# Substitutions in an antibody Fv against a CSD domain-containing protein

The target was a CSD domain-containing protein: MSTGKVKFFNQTKGFGFIIEDESNTEYFVHSTGLIDNIDEGDSVEFELVEGRKGMIAGEVKKVS

Starting Fv, with VH and VL each numbered sequentially: VH: QVQLVESGGGVVQPGRSLRLSCAASGFTFSKYAMHWVRQAPGKGLEWVAVILAYKGKKYSVDSVKGRFTISRDNSKNTLFLQMNSLRAEDTAVYYCAKDIDSYYDQVGMDVWGQGTTVTVSS VL: QSVLTQPPSVSAAPGQKVTISCSGSSSNLRYRAVSWYQQLPGTAPKLLIYDNDERPSGIPDRFSGSKSGTSTTLGITGLQTGDEADYYCGTSKNGTRNWVFGGGTKLTVL

This is the structural model for those sequences.
């Protein structure tokens, strides 16, 4: 389980990126990986899951 | 020739249990999320539960939590729904359905079985 | 527990075009892709559209989907009597991994 901050989420295209807190690595997130809806600047918990081109963010939840 | 075939439906009294099975063929079963969807007579579709390919995570509609358990046996290409403490409102045709995408969960249900009927009455 | 609203029925003549709407809360449809399902009388549902506007193999291009904000539509052109069916939209629900279907729309071809 990882934590990070939403860099952006494009609602129309259904994707965005999350910056992981520890590594500062950017991870792609698809709308199908959301538990909670997210927007730029939200703090999130997420899991790294296998995508087509490597690891992506999935099971994404907001952290209050 | 992806195919899903449900079985295990029947007529049971309230409070009893049933176990539904869904036999899958024609695709790599373990790579896809699998769903149960039910339809009461004359009513619309109601999603019941999903089991993800990712770590076998399970989610279900609130009305069945604590009573129904979705599970899968990847070695036998079989999806299950254990239904305990059945109520009259659980009467429906139960469909199993395959999610369309092996990398993204809950994109949509591309293959459905023909359904198995569960009737809960005295 | 459906967060998606569809008209209960729509009708049009053979050869015409019809649209079926599916609307939900902004917190759901703005972030989540929609799929559409056809259920012919006495049969299992069939996927028509996924990812808002993508057709699976074997679905003719007279079926189309679109999404704008909190509203989505299924479009059917060149209506045929064999298109009489119930149509459902579906999507994932905010705050859970649960799926939800709309209440369904009965299409009558007159």
């Amino acid at each position: 389980m990882s934590t990070g901050k939403v860099k952006f989420f494009n609602q129309t295209k259904g994707f965005g990126f999350i910056i992981e807190d520890e590594s500062n690595t950017e991870y792609f997130v698809h709308s199908t990986g959301l538990i909670d809806n997210i927007d730029e600047g939200d703090s999130v918990e997420f899991e790294l899951v296998e995508g087509r081109k490597g690891m992506i963010a999935g099971e994404v939840k907001k952290v209050s | 020739q992806v195919q899903l075939v449900e079985s295990g439906g029947g007529v049971v009294q309230p409070g009893r249990s049933l176990r539904l099975s869904c036999a899958a063929s024609g695709f790599t079963f373990s790579k896809y999320a699998m769903h149960w969807v039910r339809q009461a007579p004359g009513k619309g579709l109601e999603w019941v539960a999903v089991i993800l390919a990712y770590k076998g995570k399970k989610y279900s509609v609130d009305s069945v939590k604590g009573r129904f358990t979705i599970s899968r046996d990847n070695s036998k290409n079989t999806l299950f729904l254990q239904m305990n403490s059945l109520r009259a409102e659980d009467t429906a045709v139960y469909y199993c359905a395959k999610d369309i995408d092996s990398y993204y969960d809950q994109v949509g249900m591309d293959v459905w079985g023909q359904g198995t009927t569960v009737t809960v009455s005295s | 527990q459906s967060v998606l609203t569809q008209p209960p029925s729509v009708s049009a003549a053979p050869g015409q075009k019809v649209t079926i709407s599916c609307s939900g809360s902004s917190s759901n449809l703005r972030y989540r892709a929609v799929s559409w399902y056809q259920q012919l009388p006495g049969t299992a549902p069939k996927l028509l559209i996924y990812d808002n506007d993508e057709r699976p193999s074997g679905i003719p291009d007279r079926f189309s989907g679109s999404k704008s904000g909190t509203s989505t539509t299924l479009g059917i052109t060149g209506l045929q009597t064999g298109d009489e069916a119930d149509y459902y939209c579906g999507t994932s629900k905010n705050g859970t991994r649960n799926w939800v279907f709309g209440g369904g729309t009965k299409l009558t071809v007159l």

All structures and binding outcomes here were computed predictions, not measurements.

## VL Arg32Val

The substitution VL Arg32Val, in CDR-L1, was predicted to destabilize the complex greatly. The arginine had hydrogen-bonded to target Asn37 and to the backbone of Leu34 and Ile35, while resting against Leu34. Valine has neither the reach nor the side-chain donors for such bonds, a likely reason why this design could not be placed reliably on the target. The starting Fv remained the parent sequence.

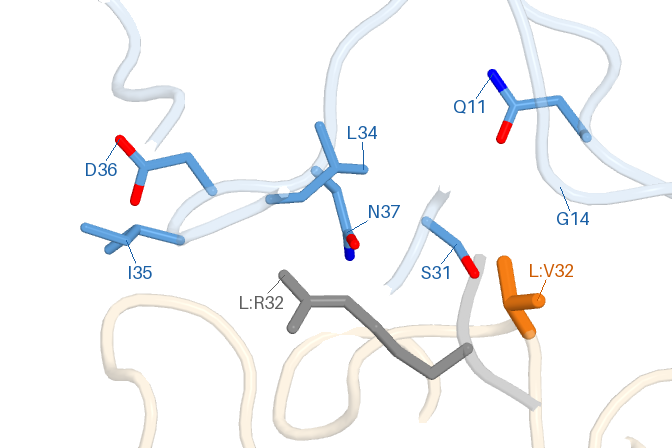
VL Arg32Val is shown near target Leu34, Ile35 and Asn37, with the old side chain gray, the new one orange and target residues blue. These views use one predicted model apiece and draw its polar contacts as dashes; the text counts only contacts that most of the models share.

## VH Tyr54Arg

In CDR-H2, VH Tyr54Arg was predicted to stabilize the complex greatly. Tyrosine had hydrogen-bonded to target Glu47 and lain against Glu47 and Val49, whereas arginine only grazed Glu50. VH Lys55 gained a salt bridge to target Glu47, but VH Lys57 lost its bridge to Glu59 and VL Arg32 its bond to the Leu34 backbone. Extra positive charge may have suited this acidic patch, although the contacts did not clearly explain so large a gain. This design became the parent sequence.

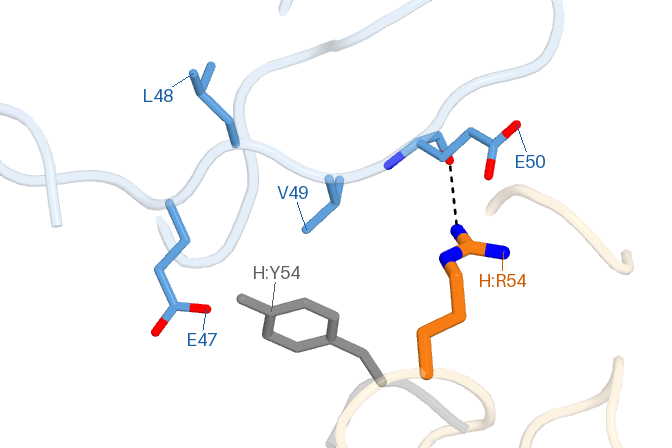
VH Tyr54Arg is shown beside target Glu47, Val49 and Glu50.

## VL Arg97Leu

A large predicted destabilization followed VL Arg97Leu in CDR-L3, and the substitution was dropped. Arginine had formed a salt bridge with target Glu59, bonded to the Thr32 backbone and touched Ile35. Leucine kept only the Ile35 contact. Gains elsewhere, including a bridge from VH Lys57 to target Glu59, apparently could not replace the arginine's polar interactions.

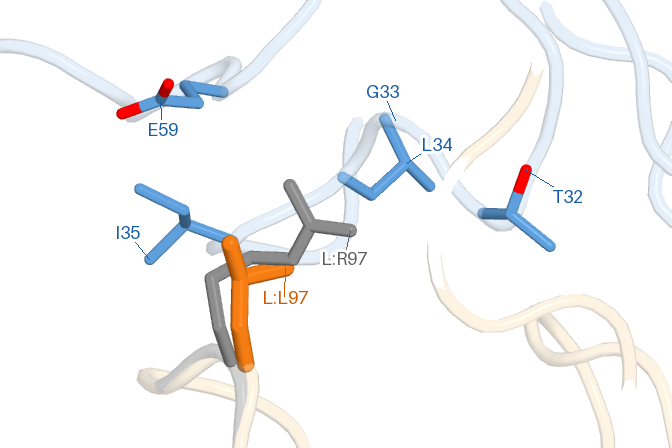
VL Arg97Leu appears with target Thr32, Ile35 and Glu59.

## VH Leu52Lys

VH Leu52Lys, in CDR-H2, was predicted to destabilize the complex and was not kept. Leucine had scarcely reached target Glu59, while lysine lay against it and formed a salt bridge. VL Arg97 also gained a bond to the target Leu34 backbone. These added contacts did not explain the loss, though another cation may have been costly beside a glutamate already paired with VL Arg97.

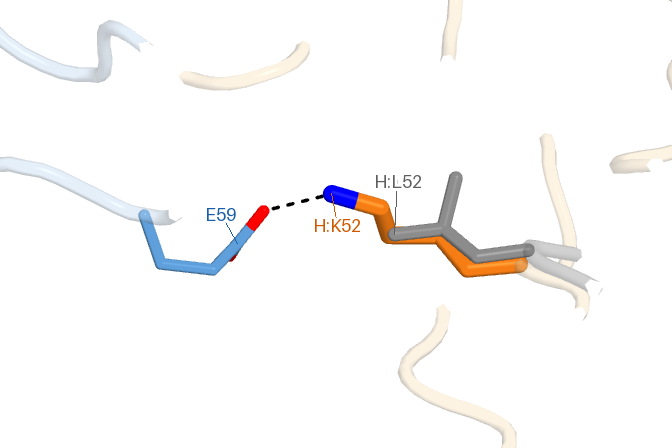
VH Leu52Lys is drawn next to target Glu59.

## VH Asp105Tyr and VL Asn28Tyr

Together, VH Asp105Tyr in CDR-H3 and VL Asn28Tyr in CDR-L1 were predicted to destabilize the complex severely. The original residues had only brushed target Thr32 and Asn37, respectively, and the new design had no dependable binding geometry. The aromatic rings may have crowded the interface, but neither could be blamed alone. The parent sequence stood.

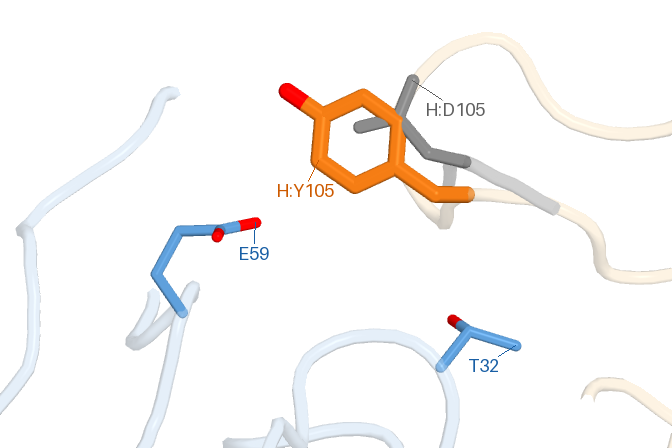
VH Asp105Tyr is shown with target Thr32 and Glu59.

## VH Arg54His and VH Asp105Gln

Pairing VH Arg54His with VH Asp105Gln left predicted stability essentially unchanged. Histidine exchanged arginine's marginal contact with target Glu50 for a hydrogen bond to Glu47 and packing against Val49. Glutamine, like aspartate, hardly met target Thr32, and VH Tyr103 gained contact with target Glu50. The added contacts brought no net benefit, and neither substitution was carried forward.

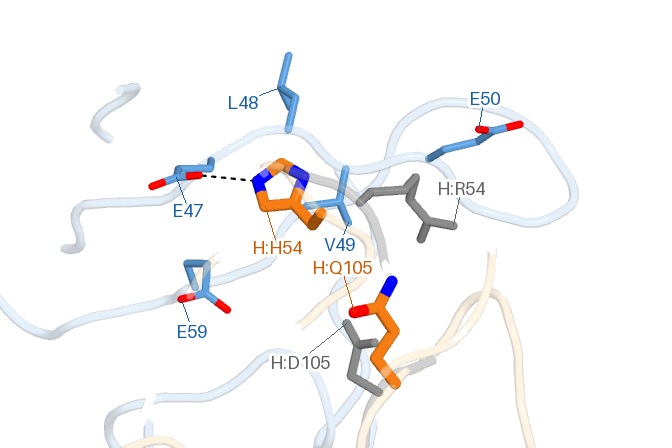
VH Arg54His and VH Asp105Gln appear with target Glu47, Val49, Glu50 and Glu59.

## VL Tyr31Asn

The CDR-L1 substitution VL Tyr31Asn strongly destabilized the modelled complex. Tyrosine had fitted against target Phe9, Gln11, Asn37 and Asp39, hydrogen-bonding to Gln11 and Asp39. Asparagine kept the Gln11 bond, added one to the target Ile38 backbone and touched Phe9, Leu34 and Asn37, but lost Asp39. Although VL Arg30 picked up that aspartate in a salt bridge, the site seemed to prefer a broad ring with a hydroxyl at its tip. Tyrosine was retained.

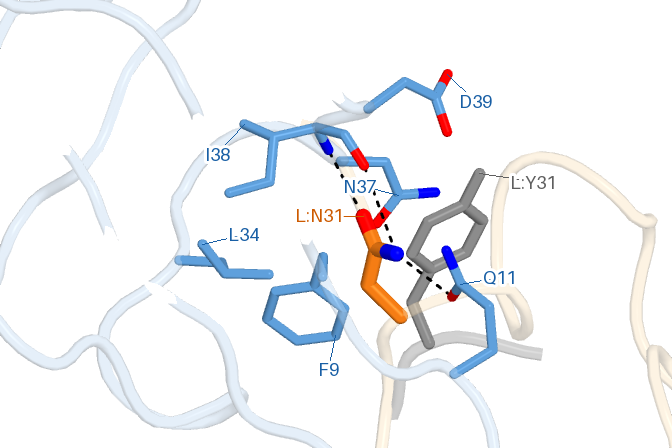
VL Tyr31Asn is drawn among target Phe9, Gln11, Asn37, Ile38 and Asp39.

## VH Tyr104Glu

With VH Tyr104Glu in CDR-H3, the complex was predicted to be far less stable. The ring had covered target His30 and Thr32, and no trustworthy arrangement emerged with glutamate. Losing aromatic surface while bringing negative charge toward an acidic target could both have contributed. The parent sequence was unchanged.

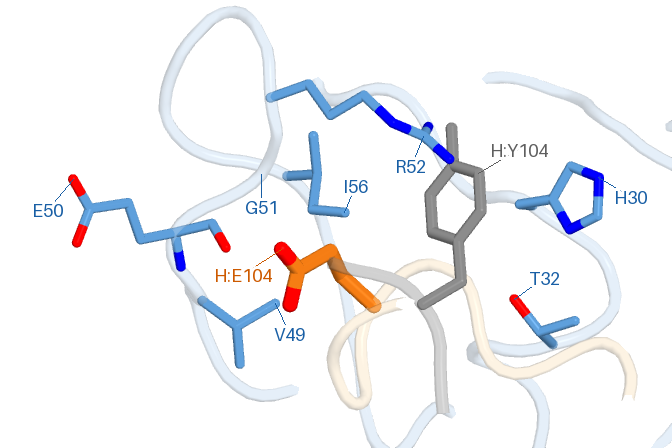
VH Tyr104Glu is shown near target His30, Thr32 and Ile56.

## VH Lys57Leu

VH Lys57Leu, in CDR-H2, was predicted to destabilize the complex sharply and was discarded. Leucine preserved lysine's packing against target Glu59 but could not form its salt bridge to Glu47. The charge therefore appeared to matter, and new contacts from VH Arg54 to target Val49 and from VL Arg32 to target Leu34 did not compensate.

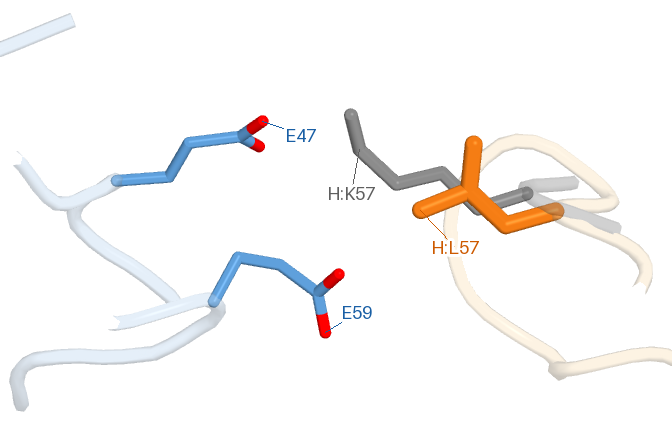
VH Lys57Leu appears with target Glu47 and Glu59.

## VH Asp105Phe and VL Gly95Lys

Combining VH Asp105Phe with VL Gly95Lys in CDR-L3 caused a large predicted destabilization, so neither was kept. The aspartate had only skimmed target Thr32, whereas the glycine had formed a backbone-to-backbone hydrogen bond with target Ile35. The design could not be positioned with confidence. A side chain at VL 95 might have disturbed that close approach, but the phenylalanine could also have been responsible.

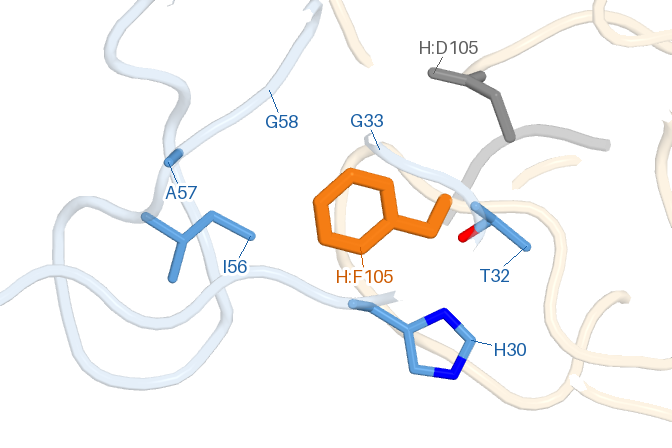
VH Asp105Phe is drawn near target His30, Thr32, Gly33 and Ile56.

## VH Arg54Tyr and VH Asp105Pro

The design carrying VH Arg54Tyr and VH Asp105Pro was predicted to stabilize the complex and became the parent sequence. The restored tyrosine hydrogen-bonded to target Glu47 and lay against Glu47, Val49 and Glu59, while proline, like aspartate, made only glancing contact with Thr32. VH Tyr103 gained packing with target Glu50, and VL Arg32 regained its Leu34 backbone bond. VH Lys55 lost its bridge to target Glu47, and VL Arg97 its contact with Ile35.

This design differed from the starting Fv only by VH Pro105, so the gain over that sequence belonged to proline. It may have helped by holding CDR-H3 in a suitable shape, since proline restricts backbone motion.

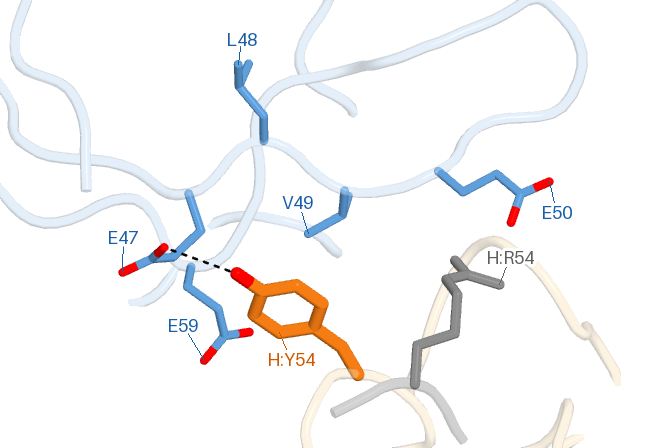
VH Arg54Tyr is shown beside target Glu47, Val49, Glu50 and Glu59.

## VH Tyr103Leu

Predicted stability fell steeply with VH Tyr103Leu in CDR-H3. Tyrosine had stretched across target Glu50, Gly51 and Arg52, but leucine reached only the latter two. A flat ring probably covered this segment better than a branched side chain, and a regained bridge from VH Lys57 to target Glu59 did not offset the change. Tyrosine stayed.

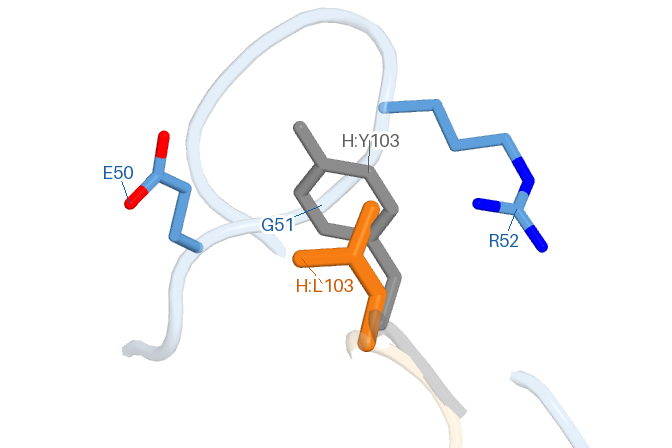
VH Tyr103Leu appears alongside target Glu50, Gly51 and Arg52.

## VL Lys93Glu

VL Lys93Glu, a charge reversal in CDR-L3, was predicted to stabilize the complex and joined the parent sequence. Both side chains had minimal contact with target Ile35, and nothing changed elsewhere. The contacts thus offered no explanation, although an effect on charge balance within the antibody was possible.

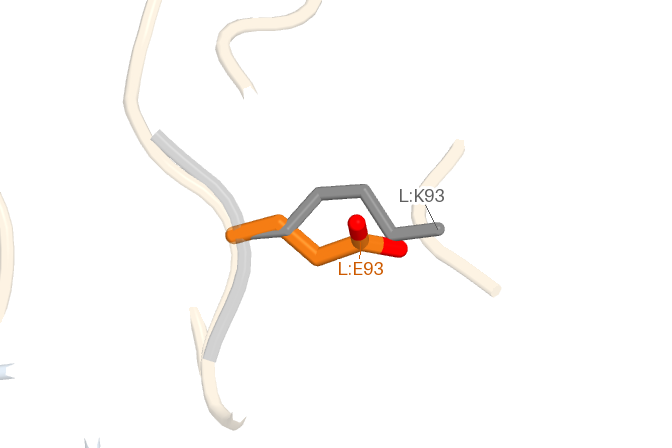
VL Lys93Glu is shown with no target residue close enough to be drawn.

## VL Gly95Arg

On its own, VL Gly95Arg was predicted to destabilize the complex heavily and was not adopted. Arginine formed a salt bridge with target Asp36, but the backbone bond to Ile35 disappeared. Despite some gains elsewhere, VH Lys57 lost its bridge to target Glu47, and VH Tyr54 its packing against Glu47 and Glu59. These distant changes suggested that accommodating the side chain had shifted the whole Fv.

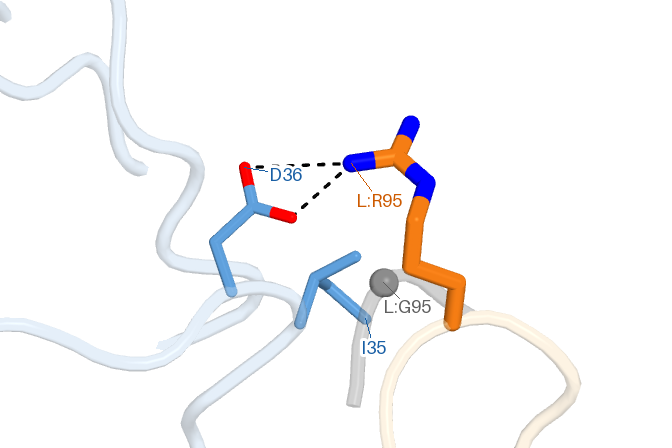
VL Gly95Arg is drawn beside target Ile35 and Asp36.

## VH Pro105Gly and VL Asn94Arg

VH Pro105Gly together with VL Asn94Arg in CDR-L3 greatly destabilized the predicted complex, leaving the parent sequence in place. Asparagine had rested against target Asn37 and bonded to its backbone, while proline had only grazed Thr32. No reliable placement was obtained for this design. A looser CDR-H3, loss of the asparagine's close fit, or both could have been the cause.

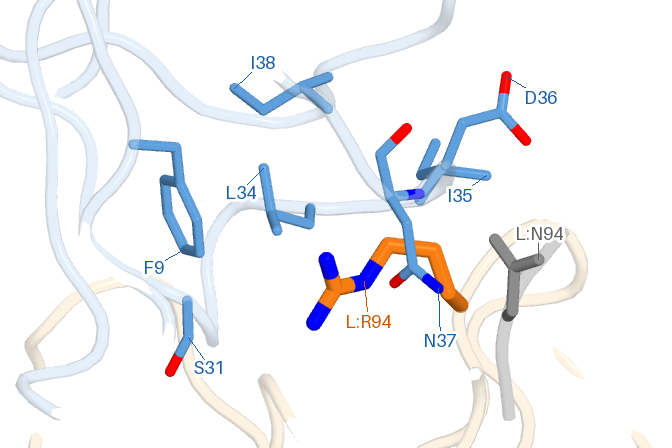
VL Asn94Arg, overlaid on the parent sequence's pose, is shown near target Ile35, Asp36 and Asn37.

## The resulting sequence and the target's preferences

The best design carried VH Asp105Pro and VL Lys93Glu and was predicted, with a confidently modelled interface, to form a much more stable complex than the starting Fv.

Its sequence was: VH: QVQLVESGGGVVQPGRSLRLSCAASGFTFSKYAMHWVRQAPGKGLEWVAVILAYKGKKYSVDSVKGRFTISRDNSKNTLFLQMNSLRAEDTAVYYCAKDIDSYYPQVGMDVWGQGTTVTVSS VL: QSVLTQPPSVSAAPGQKVTISCSGSSSNLRYRAVSWYQQLPGTAPKLLIYDNDERPSGIPDRFSGSKSGTSTTLGITGLQTGDEADYYCGTSENGTRNWVFGGGTKLTVL

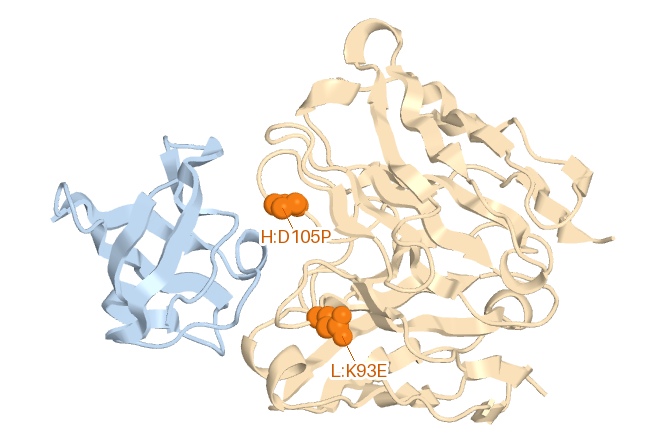
The whole complex is shown with the target pale blue, the Fv pale orange and the changed side chains, VH Pro105 and VL Glu93, as orange spheres.

The predictions favored aromatic side chains at VL 31, against target Phe9, Gln11 and Asp39, at VH 103, along target Glu50 to Arg52, and at VH 104, over target His30, Thr32 and Ile56. They also favored long cationic residues, with VH Lys57 pairing with target Glu47 and VL Arg97 with Glu59. The target backbone from Leu34 to Asn37 was best served by hydrogen bonds from VL Arg32, Gly95 and Asn94, although the asparagine was never varied alone.

VH 54 was more permissive, with tyrosine, arginine and histidine all appearing in competitive designs. The retained gains came from proline at VH 105 and glutamate at VL 93, both on the fringe of the interface. The predictions argued against shrinking the key aromatics, removing the paired positive charges, adding lysine at VH 52 or placing a large side chain at VL 95, even where a new salt bridge resulted.